# Nanobody edits at the interface with DsrE

The target is the bacterial sulfur reduction protein DsrE.

Target sequence: MAKKKILSVLSHTEYGNLEDSDIGLFASAFAPVAGSQVTILLAGDAVNYGVRGQEGTGIEIAGGKVQPGFLIETDIRSVQQANIPVYAFTEDLAERGIEASELVEGIETISRKEYGRFVDRFDTVWNW

Starting nanobody, numbered sequentially along the chain: EVQLVESGGGLVQAGGSLRLSCVASGIGANVNNTAWYRQPPGNERDWVATIFGGRTFYADSVKGRFTVSRDNAKNTLYLQMNSLEPEDTATYYCWDYATQIWGQGTLVTVSS

Predicted starting complex, target first:
């Protein structure tokens, strides 16, 4: 059975609550169950997912946070352990002052100029 | 080569409990990122529960009744099923996200 190649583009950050997951990230991780091959591309604000030391938002009470967040990089590393490559747009990193050396190991960067050629490798694109 | 082997299925009366196991074996095998699915007779395979990134996720139909857990030292994923109902009758499969393989399944039959 031929594997469907999916490019999953994450453009927004969703880690706002303790029970909230980034729905695009986890839908991407779960898609291979149906025989898909997935690649993640971090775009826009979602490039922050790739930066080491980022935390999800804790629970806020009385104007203060009472529960610590979790390390977002743990989710990214788990995705990589699931054999899902992760890319980030070079320009989007630069716009946010993020150096490639700040990224979780194994995240590759691509230029937006390369996107057309890059996307041609895939059968389907998901936008989140 | 990684293999997943489910066990623990059987016949149980409604209201009963079962614990399923999924043992991962082979070079590099682990249960870090794994899931339970089930296939009711004559139906499609449905998602049940997942451990991924150290977090757990459950289908709405099983929340509060089923608990997924793991023992990394034994490379084993567990599904504790409580308050079983006839609608839970299915072949239960485990799935490994890293290798994208299924186990062979274990049958659970819940009698009324």
């Amino acid at each position: 059975m031929a594997k469907k190649k999916i490019l999953s583009v994450l453009s927004h950050t969703e880690y706002g609550n303790l029970e909230d997951s980034d729905i695009g990230l986890f839908a991407s991780a779960f898609a291979p169950v149906a025989g898909s091959q997935v690649t993640i591309l971090l775009a826009g604000d979602a490039v922050n997912y790739g930066v080491r030391g980022q935390e999800g938002t804790g629970i806020e009470i009385a104007g203060g946070k009472v529960q610590p967040g979790f390390l977002i990089e743990t989710d990214i590393r788990s995705v990589q352990q699931a054999n899902i490559p992760v890319y980030a747009f070079t320009e989007d990193l630069a716009e946010r002052g993020i150096e490639a050396s700040e990224l979780v190991e194994g995240i590759e960067t691509i230029s937006r100029k390369e996107y057309g050629r890059f996307v041609d490798r895939f059968d389907t694109v998901w936008n989140w | 080569e990684v293999q997943l082997v489910e066990s623990g299925g059987g016949l149980v009366q409604a209201g009963g409990s079962l614990r399923l196991s999924c043992v991962a074996s082979g070079i590099g095998a682990n249960v870090n990122n794994t899931a339970w699915y089930r296939q009711p007779p004559g139906n499609e395979r449905d998602w049940v529960a997942t451990i991924f990134g150290g977090r757990t996720f459950y289908a709405d139909s099983v929340k509060g009744r089923f608990t997924v857990s793991r023992d990394n030292a034994k490379n084993t994923l567990y599904l504790q099923m409580n308050s079983l109902e006839p609608e839970d009758t299915a072949t239960y499969y485990c799935w490994d996200y890293a290798t994208q393989i299924w186990g062979q399944g274990t049958l659970v039959t819940v009698s009324s």

All structures and binding effects described here are computed predictions, not measurements.

## CDR loops against the target helices

Trial 1 combines Y97F and A98Y in the binder's CDR3, where Y97 rests on target F30 and A98 grazes target Q81, A82 and N83. The pair is predicted to be deleterious. No reliable binding mode emerges, possibly because tyrosine crowds position 98, although neither edit is tested alone.

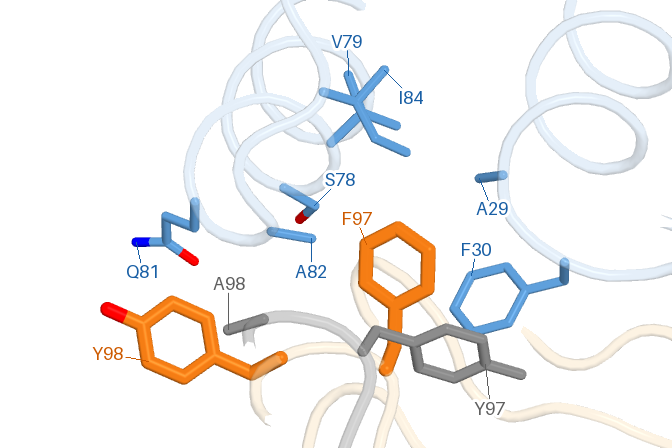
Y97F and A98Y near target F30, Q81 and A82, with old side chains gray, new ones orange and target residues blue. The close-ups each come from a single predicted structure, whose polar contacts are dashed; some don't hold up in repeat predictions, and the text doesn't count them.

Trial 2 makes N32T in CDR1 and G54R in CDR2. N32 only brushes target Q81, and G54 has no consistent partner. The edits are predicted to be beneficial and give a new incumbent. T32 still brushes Q81, R54 lightly touches target F70 and T74, and binder F57 gains target F30, while binder Q100 and W102 lose contact. A positive charge near target D75 may help.

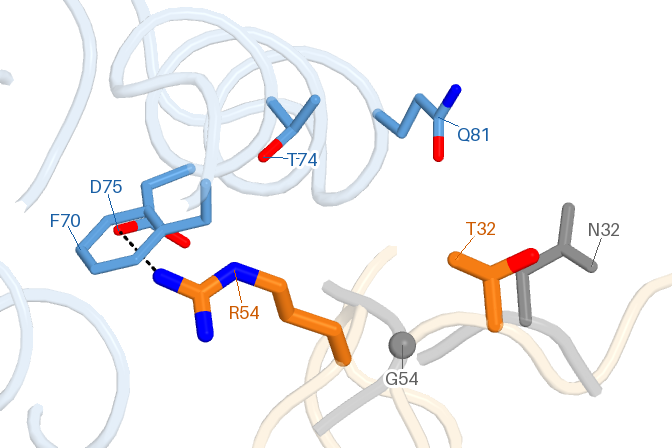
G54R and N32T with target F70, T74, D75 and Q81.

Trial 3 pairs F52L in CDR2 with A98Y. F52 lies against target A29, S78, V79 and A82, while A98 touches A82 and hydrogen-bonds through its backbone to target N83. The predicted effect is strongly deleterious. The complex is too uncertain to interpret, but tyrosine at 98 is common to both rejected variants, again suggesting limited room.

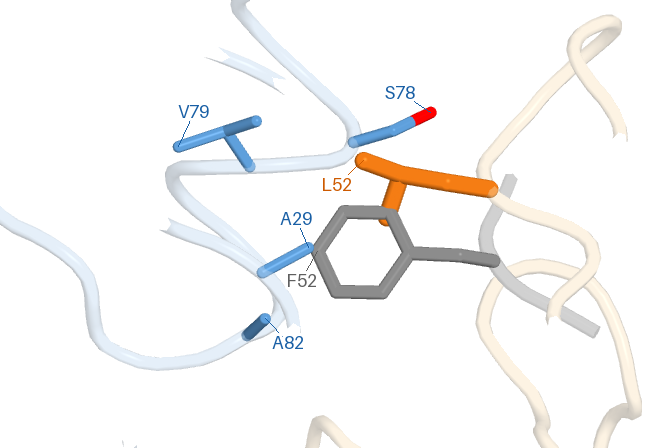
F52L with target A29, S78, V79 and A82.

Trial 4 introduces F57L in CDR2 and Y97P. F57 sits on target F26 and F30, and Y97 now only skims target A29, F30, P32 and A82. Together they are predicted to be highly deleterious. No dependable pose remains. Two aromatic rings are removed, and proline may also distort CDR3.

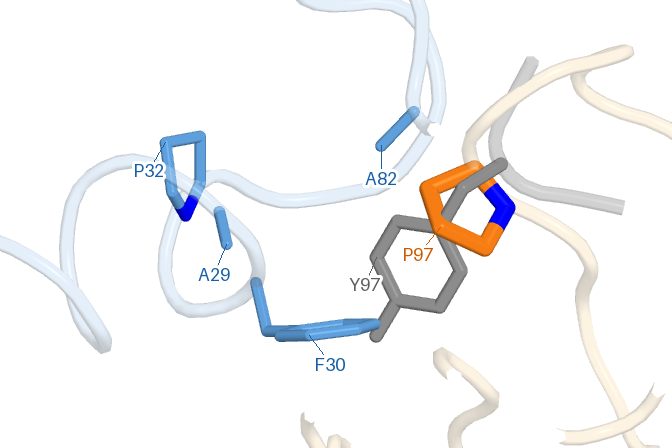
Y97P with target A29, F30, P32 and A82.

In trial 5, R55P in CDR2 accompanies Y97M. R55 leans on target F26 and forms a salt bridge with target D75, while Y97 makes the same light contacts. This combination is predicted to be strongly deleterious. The binder's placement becomes uncertain, plausibly because proline removes the charge and restricts the backbone, though M97 may contribute.

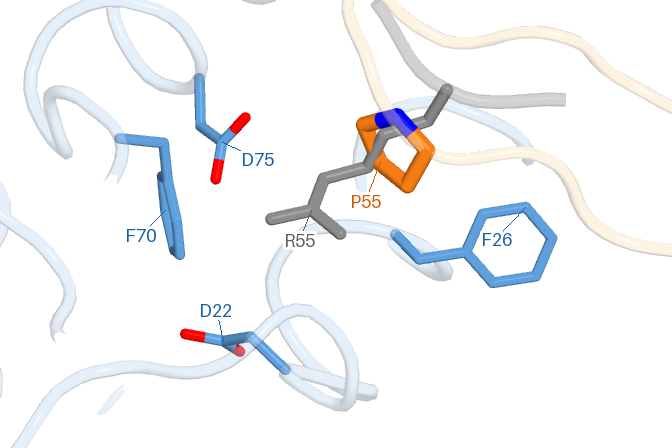
R55P with target D22, F26, F70 and D75.

Trial 6 tests T32R alone, replacing a threonine that grazes target Q81. It is predicted to be deleterious. R32 makes the same marginal contact, and binder F52 gains target F26, so the contacts do not explain the loss.

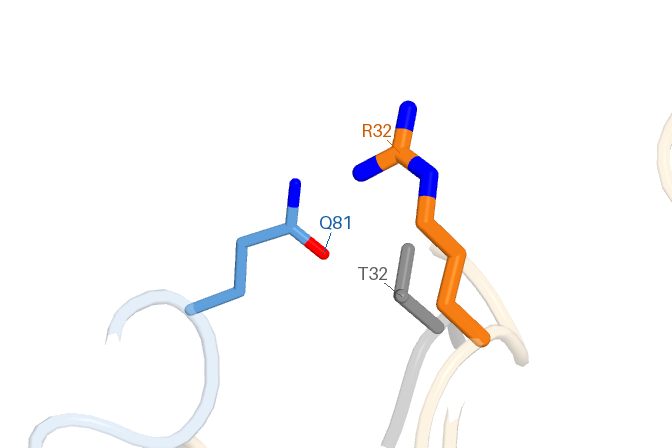
T32R beside target Q81.

## The hydrophobic surface around target F30 and V33

Trial 7 combines T34A in CDR1 with Y97F. T34 has no steady partner, and Y97 skims the surface around target F30. The pair is predicted to be beneficial, and both edits enter the incumbent. A34 stays out of contact, but F97 settles onto target F30 and V33. Binder F52 and W102 regain target F26 and V33, respectively. Removing the hydroxyl probably lets the ring fit this nonpolar patch better, although T34A may act indirectly.

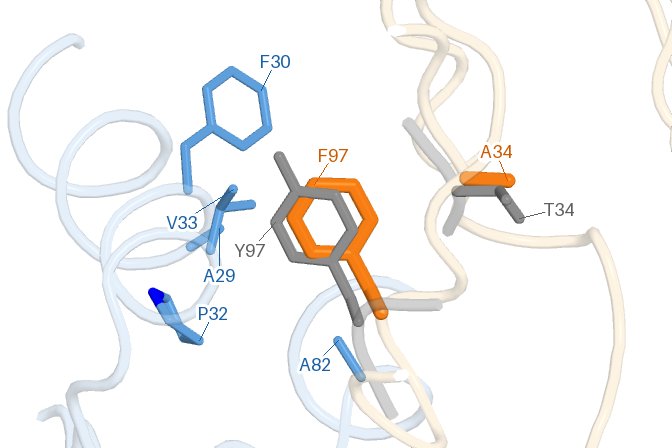
Y97F and T34A with target A29, F30, P32, V33 and A82.

Trial 8 makes F52Y and A98L. F52 spans target F26, A29, F30, S78, V79 and A82, and the A98 backbone hydrogen-bonds to target N83. A strongly deleterious effect is predicted. No trustworthy pose is found. Either a hydroxyl in the largely nonpolar site around 52 or added bulk at 98 could be responsible.

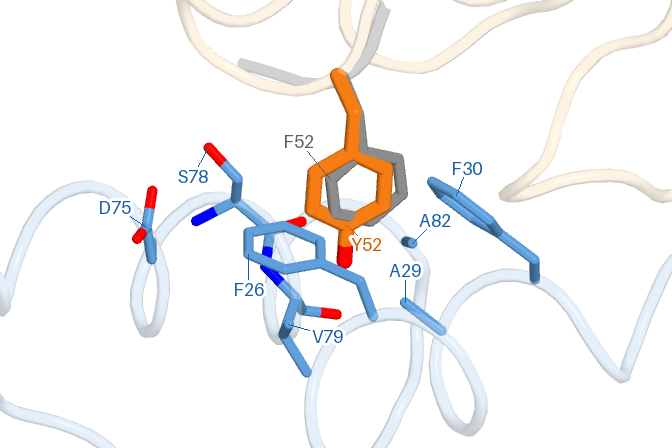
F52Y, laid onto the earlier design's pose, with target F26, A29, F30, S78, V79 and A82.

Trial 9 pairs N33T in CDR1 with F97I. N33 hydrogen-bonds to the backbone of target S78, and F97 covers target F30 and V33. The edits are predicted to be highly deleterious. T33 touches target A82 but loses the hydrogen bond, and I97 shifts to target P32 and V33. Binder F52 also leaves F30. New contacts from binder Y37, W47 and A98 apparently cannot make up for the lost amide and ring.

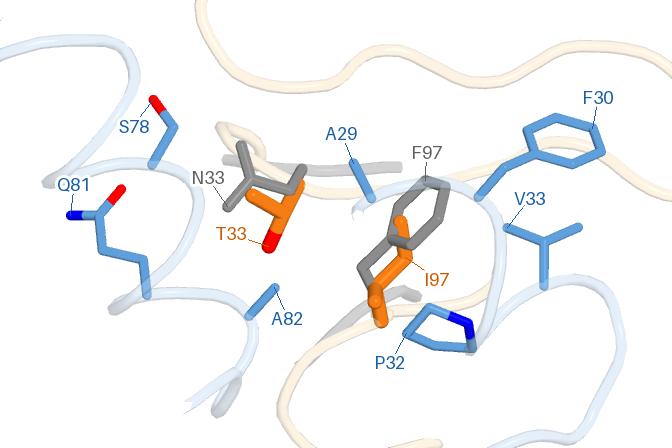
F97I and N33T with target F30, P32, V33, S78 and A82.

Trial 10 applies F57L and F97Y, replacing the rings that meet target F26 and F30, and F30 and V33, respectively. The result is predicted to be strongly deleterious. L57 keeps F30 but releases F26. Y97 moves to target A29 and A82 and hydrogen-bonds to the A29 backbone, while binder Y37 and W95 lose their packing around target V33. Reduced coverage of the hydrophobic surface is the likely cost.

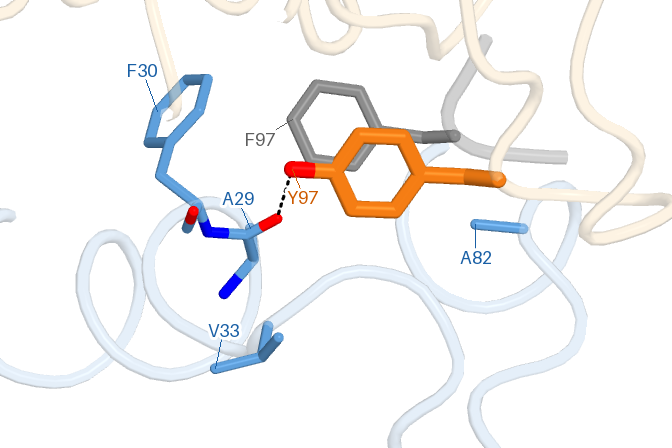
F97Y with target A29, F30, V33 and A82.

Trial 11 changes only F57, the partner of target F26 and F30, through F57P. The edit is predicted to be deleterious. P57 makes no lasting contact, binder F52 loses F30, and F97 loses target V33, although N33 gains a hydrogen bond to target Q81. The ring at 57 appears both to cover the target's phenylalanines and to support other contacts.

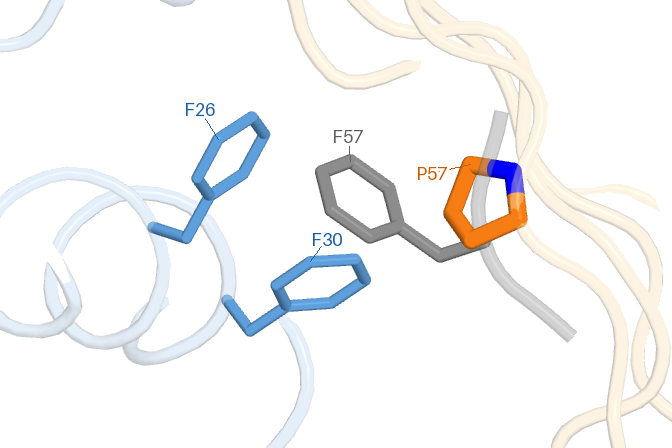
F57P with target F26 and F30.

Trial 12 combines R54N with W95Y in CDR3. In this incumbent, R54 lies on target F70 and T74 and forms a salt bridge with D75, while W95 covers target P32 and V33. The prediction is strongly deleterious. N54 falls out of contact, and Y95 retains only V33. The lost charge pair and the smaller ring could each matter.

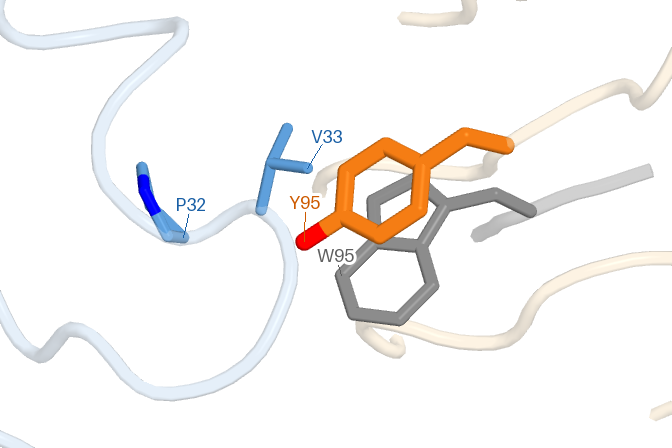
W95Y with target P32 and V33.

Trial 13 tests F97Y by itself, adding a hydroxyl to the ring on target F30 and V33. The reversion is predicted to be deleterious. Y97 hydrogen-bonds to the target A29 backbone and touches A29, V33 and A82, but leaves F30, as does binder F52. The new bond seems not to repay the altered packing. This isolates a preference for phenylalanine at 97 and suggests that F57L deepens the loss in trial 10.

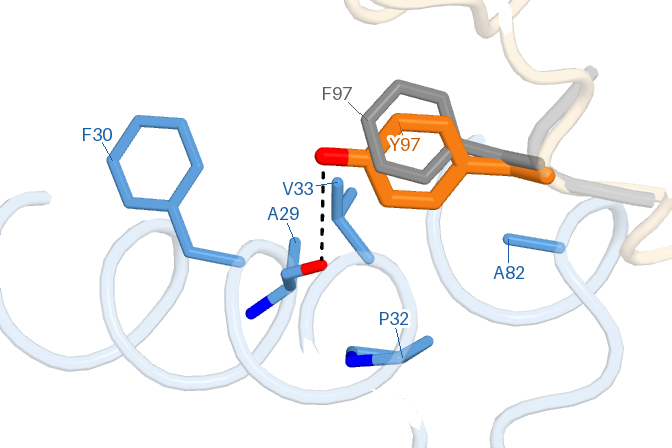
F97Y with target A29, F30, P32, V33 and A82.

Trial 14 makes F52V and F57V. Both rings contact target F26 and F30, and F52 also reaches target A29, S78, V79 and A82. The double edit is predicted to be highly deleterious. The binder has no well-defined placement, probably because two short valines leave too much of this surface uncovered.

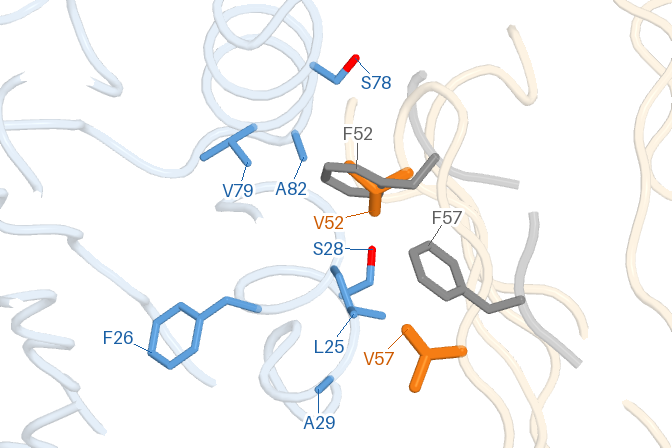
F52V and F57V with target F26, A29, S78, V79 and A82.

## Polar contacts near target D75 and Q81

Trial 15 pairs N33H with R55K. N33 bonds to the target S78 backbone, and R55 contacts target F26 and forms a salt bridge with D75. The pair is predicted to be strongly deleterious. No reliable pose results, even though the charge is kept. Lysine may not reproduce arginine's flat, hydrogen-bonding tip, or histidine may fit poorly at 33.

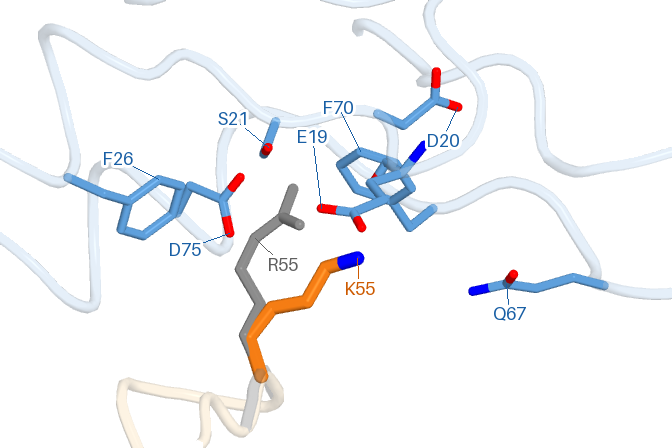
R55K, laid onto the earlier design's pose, with target D20, F26, F70 and D75.

Trial 16 makes T32S, shortening the residue that brushes target Q81. The edit is predicted to be beneficial and is carried forward. S32 touches Q81 just as lightly, so the contacts offer no explanation. Together with T32R, the result suggests that a small side chain suits this position.

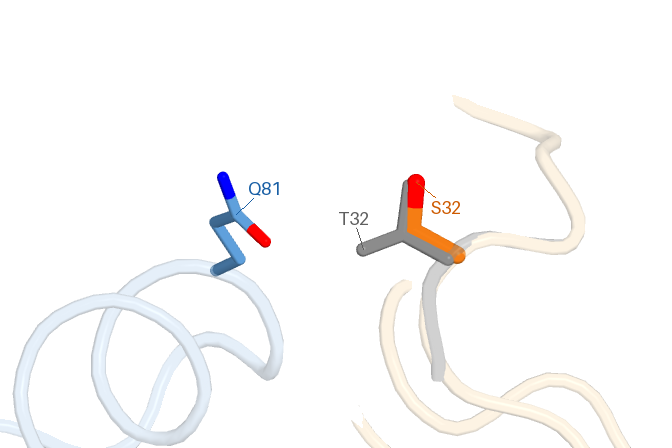
T32S beside target Q81.

Trial 17 introduces R54M and R55N. Both arginines form salt bridges with target D75, with R54 also on target F70 and R55 on target F26. A strongly deleterious outcome is predicted. The pose becomes uncertain, consistent with the removal of both positive charges facing the aspartate.

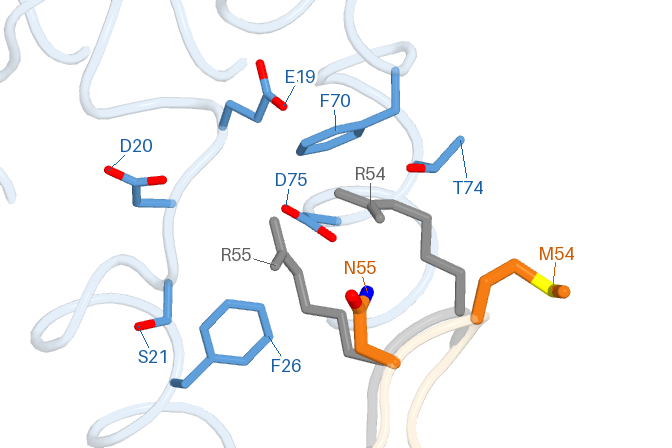
R55N and R54M, laid onto the earlier design's pose, with target D20, F26, F70 and D75.

## CDR2 around target A29 and F30

Trial 18 combines T50V and F52L in CDR2. T50 touches target F30, and F52 stretches across target F26, A29, F30, S78, V79 and A82. The pair is predicted to be beneficial and becomes the incumbent. V50 reaches both F30 and target V33, whereas L52 keeps only A29. Binder W47 gains F30, N33 gains A82, and Y37 trades packing on V33 for a hydrogen bond to its backbone. Binder W95 loses V33, and R55 no longer packs against target D75.

Exchanging threonine's hydroxyl for a methyl suits the nonpolar patch, and the smaller leucine may let the framework settle closer, but neither edit is isolated. Leucine's acceptance here suggests that the loss in trial 3 reflects A98Y or the different background.

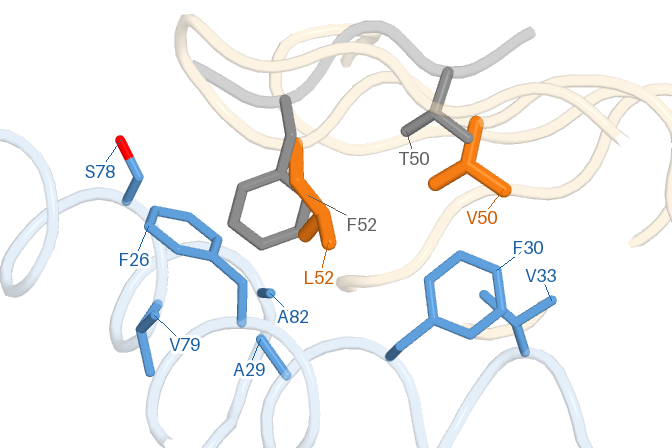
F52L and T50V with target F26, A29, F30, V33 and A82.

Trial 19 makes S32W and L52R, where S32 grazes target Q81 and L52 rests on target A29. The edits are predicted to be highly deleterious. No credible pose is obtained. Arginine would place a charge against a nonpolar site, and tryptophan runs against the apparent preference for a small residue at 32.

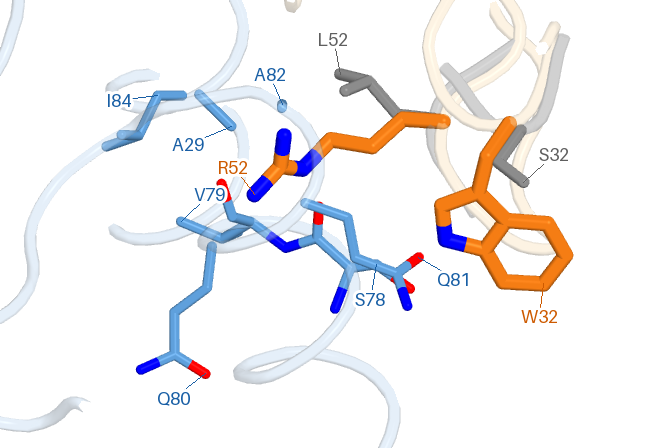
L52R and S32W, laid onto the earlier design's pose, with target A29, S78, Q81 and A82.

## What the target favors

The best design comes from trial 18 and carries N32S, T34A, T50V, F52L, G54R and Y97F. Its interface is confidently modelled, and it is predicted to bind far better than the starting nanobody.

Final sequence: EVQLVESGGGLVQAGGSLRLSCVASGIGANVSNAAWYRQPPGNERDWVAVILGRRTFYADSVKGRFTVSRDNAKNTLYLQMNSLEPEDTATYYCWDFATQIWGQGTLVTVSS

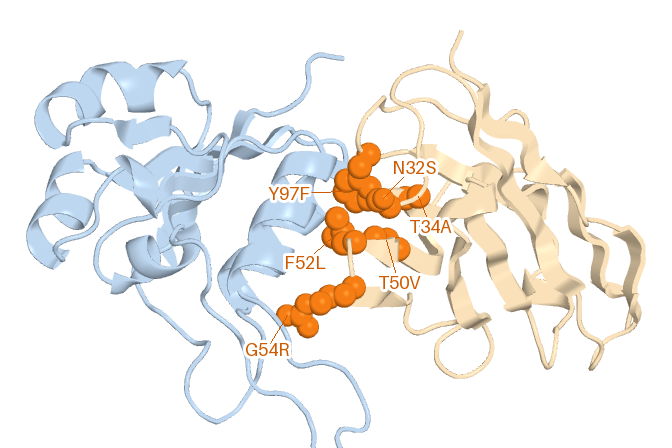
The final complex, with the target pale blue, the binder pale orange and side chains that differ from the start as orange spheres.

The predictions favor nonpolar coverage of the target's helical surface at F26, A29, F30, P32 and V33. Binder F57 covers F26 and F30, W47 and V50 meet F30 and V33, L52 rests on A29, and W95 and F97 meet P32, with F97 also reaching V33 and A82. Phenylalanine is the best-supported choice at 57 and 97, while 52 accepts phenylalanine or, alongside V50, leucine.

Around this core, the predictions favor arginine at binder positions 54 and 55. In the final model both hydrogen-bond to the target D20 backbone, with R54 forming the salt bridge to D75 and R55 lying on F26. Binder N33 and Y37 bond to the backbones of target S78 and V33, and Q100 bonds to target K3.

The predictions disfavor a hydroxyl at binder position 97, proline at 57 and a large residue at 32. On the weaker evidence of paired edits, they also argue against bulk at 98, polar or charged groups at 52, and replacing N33, W95 or either arginine.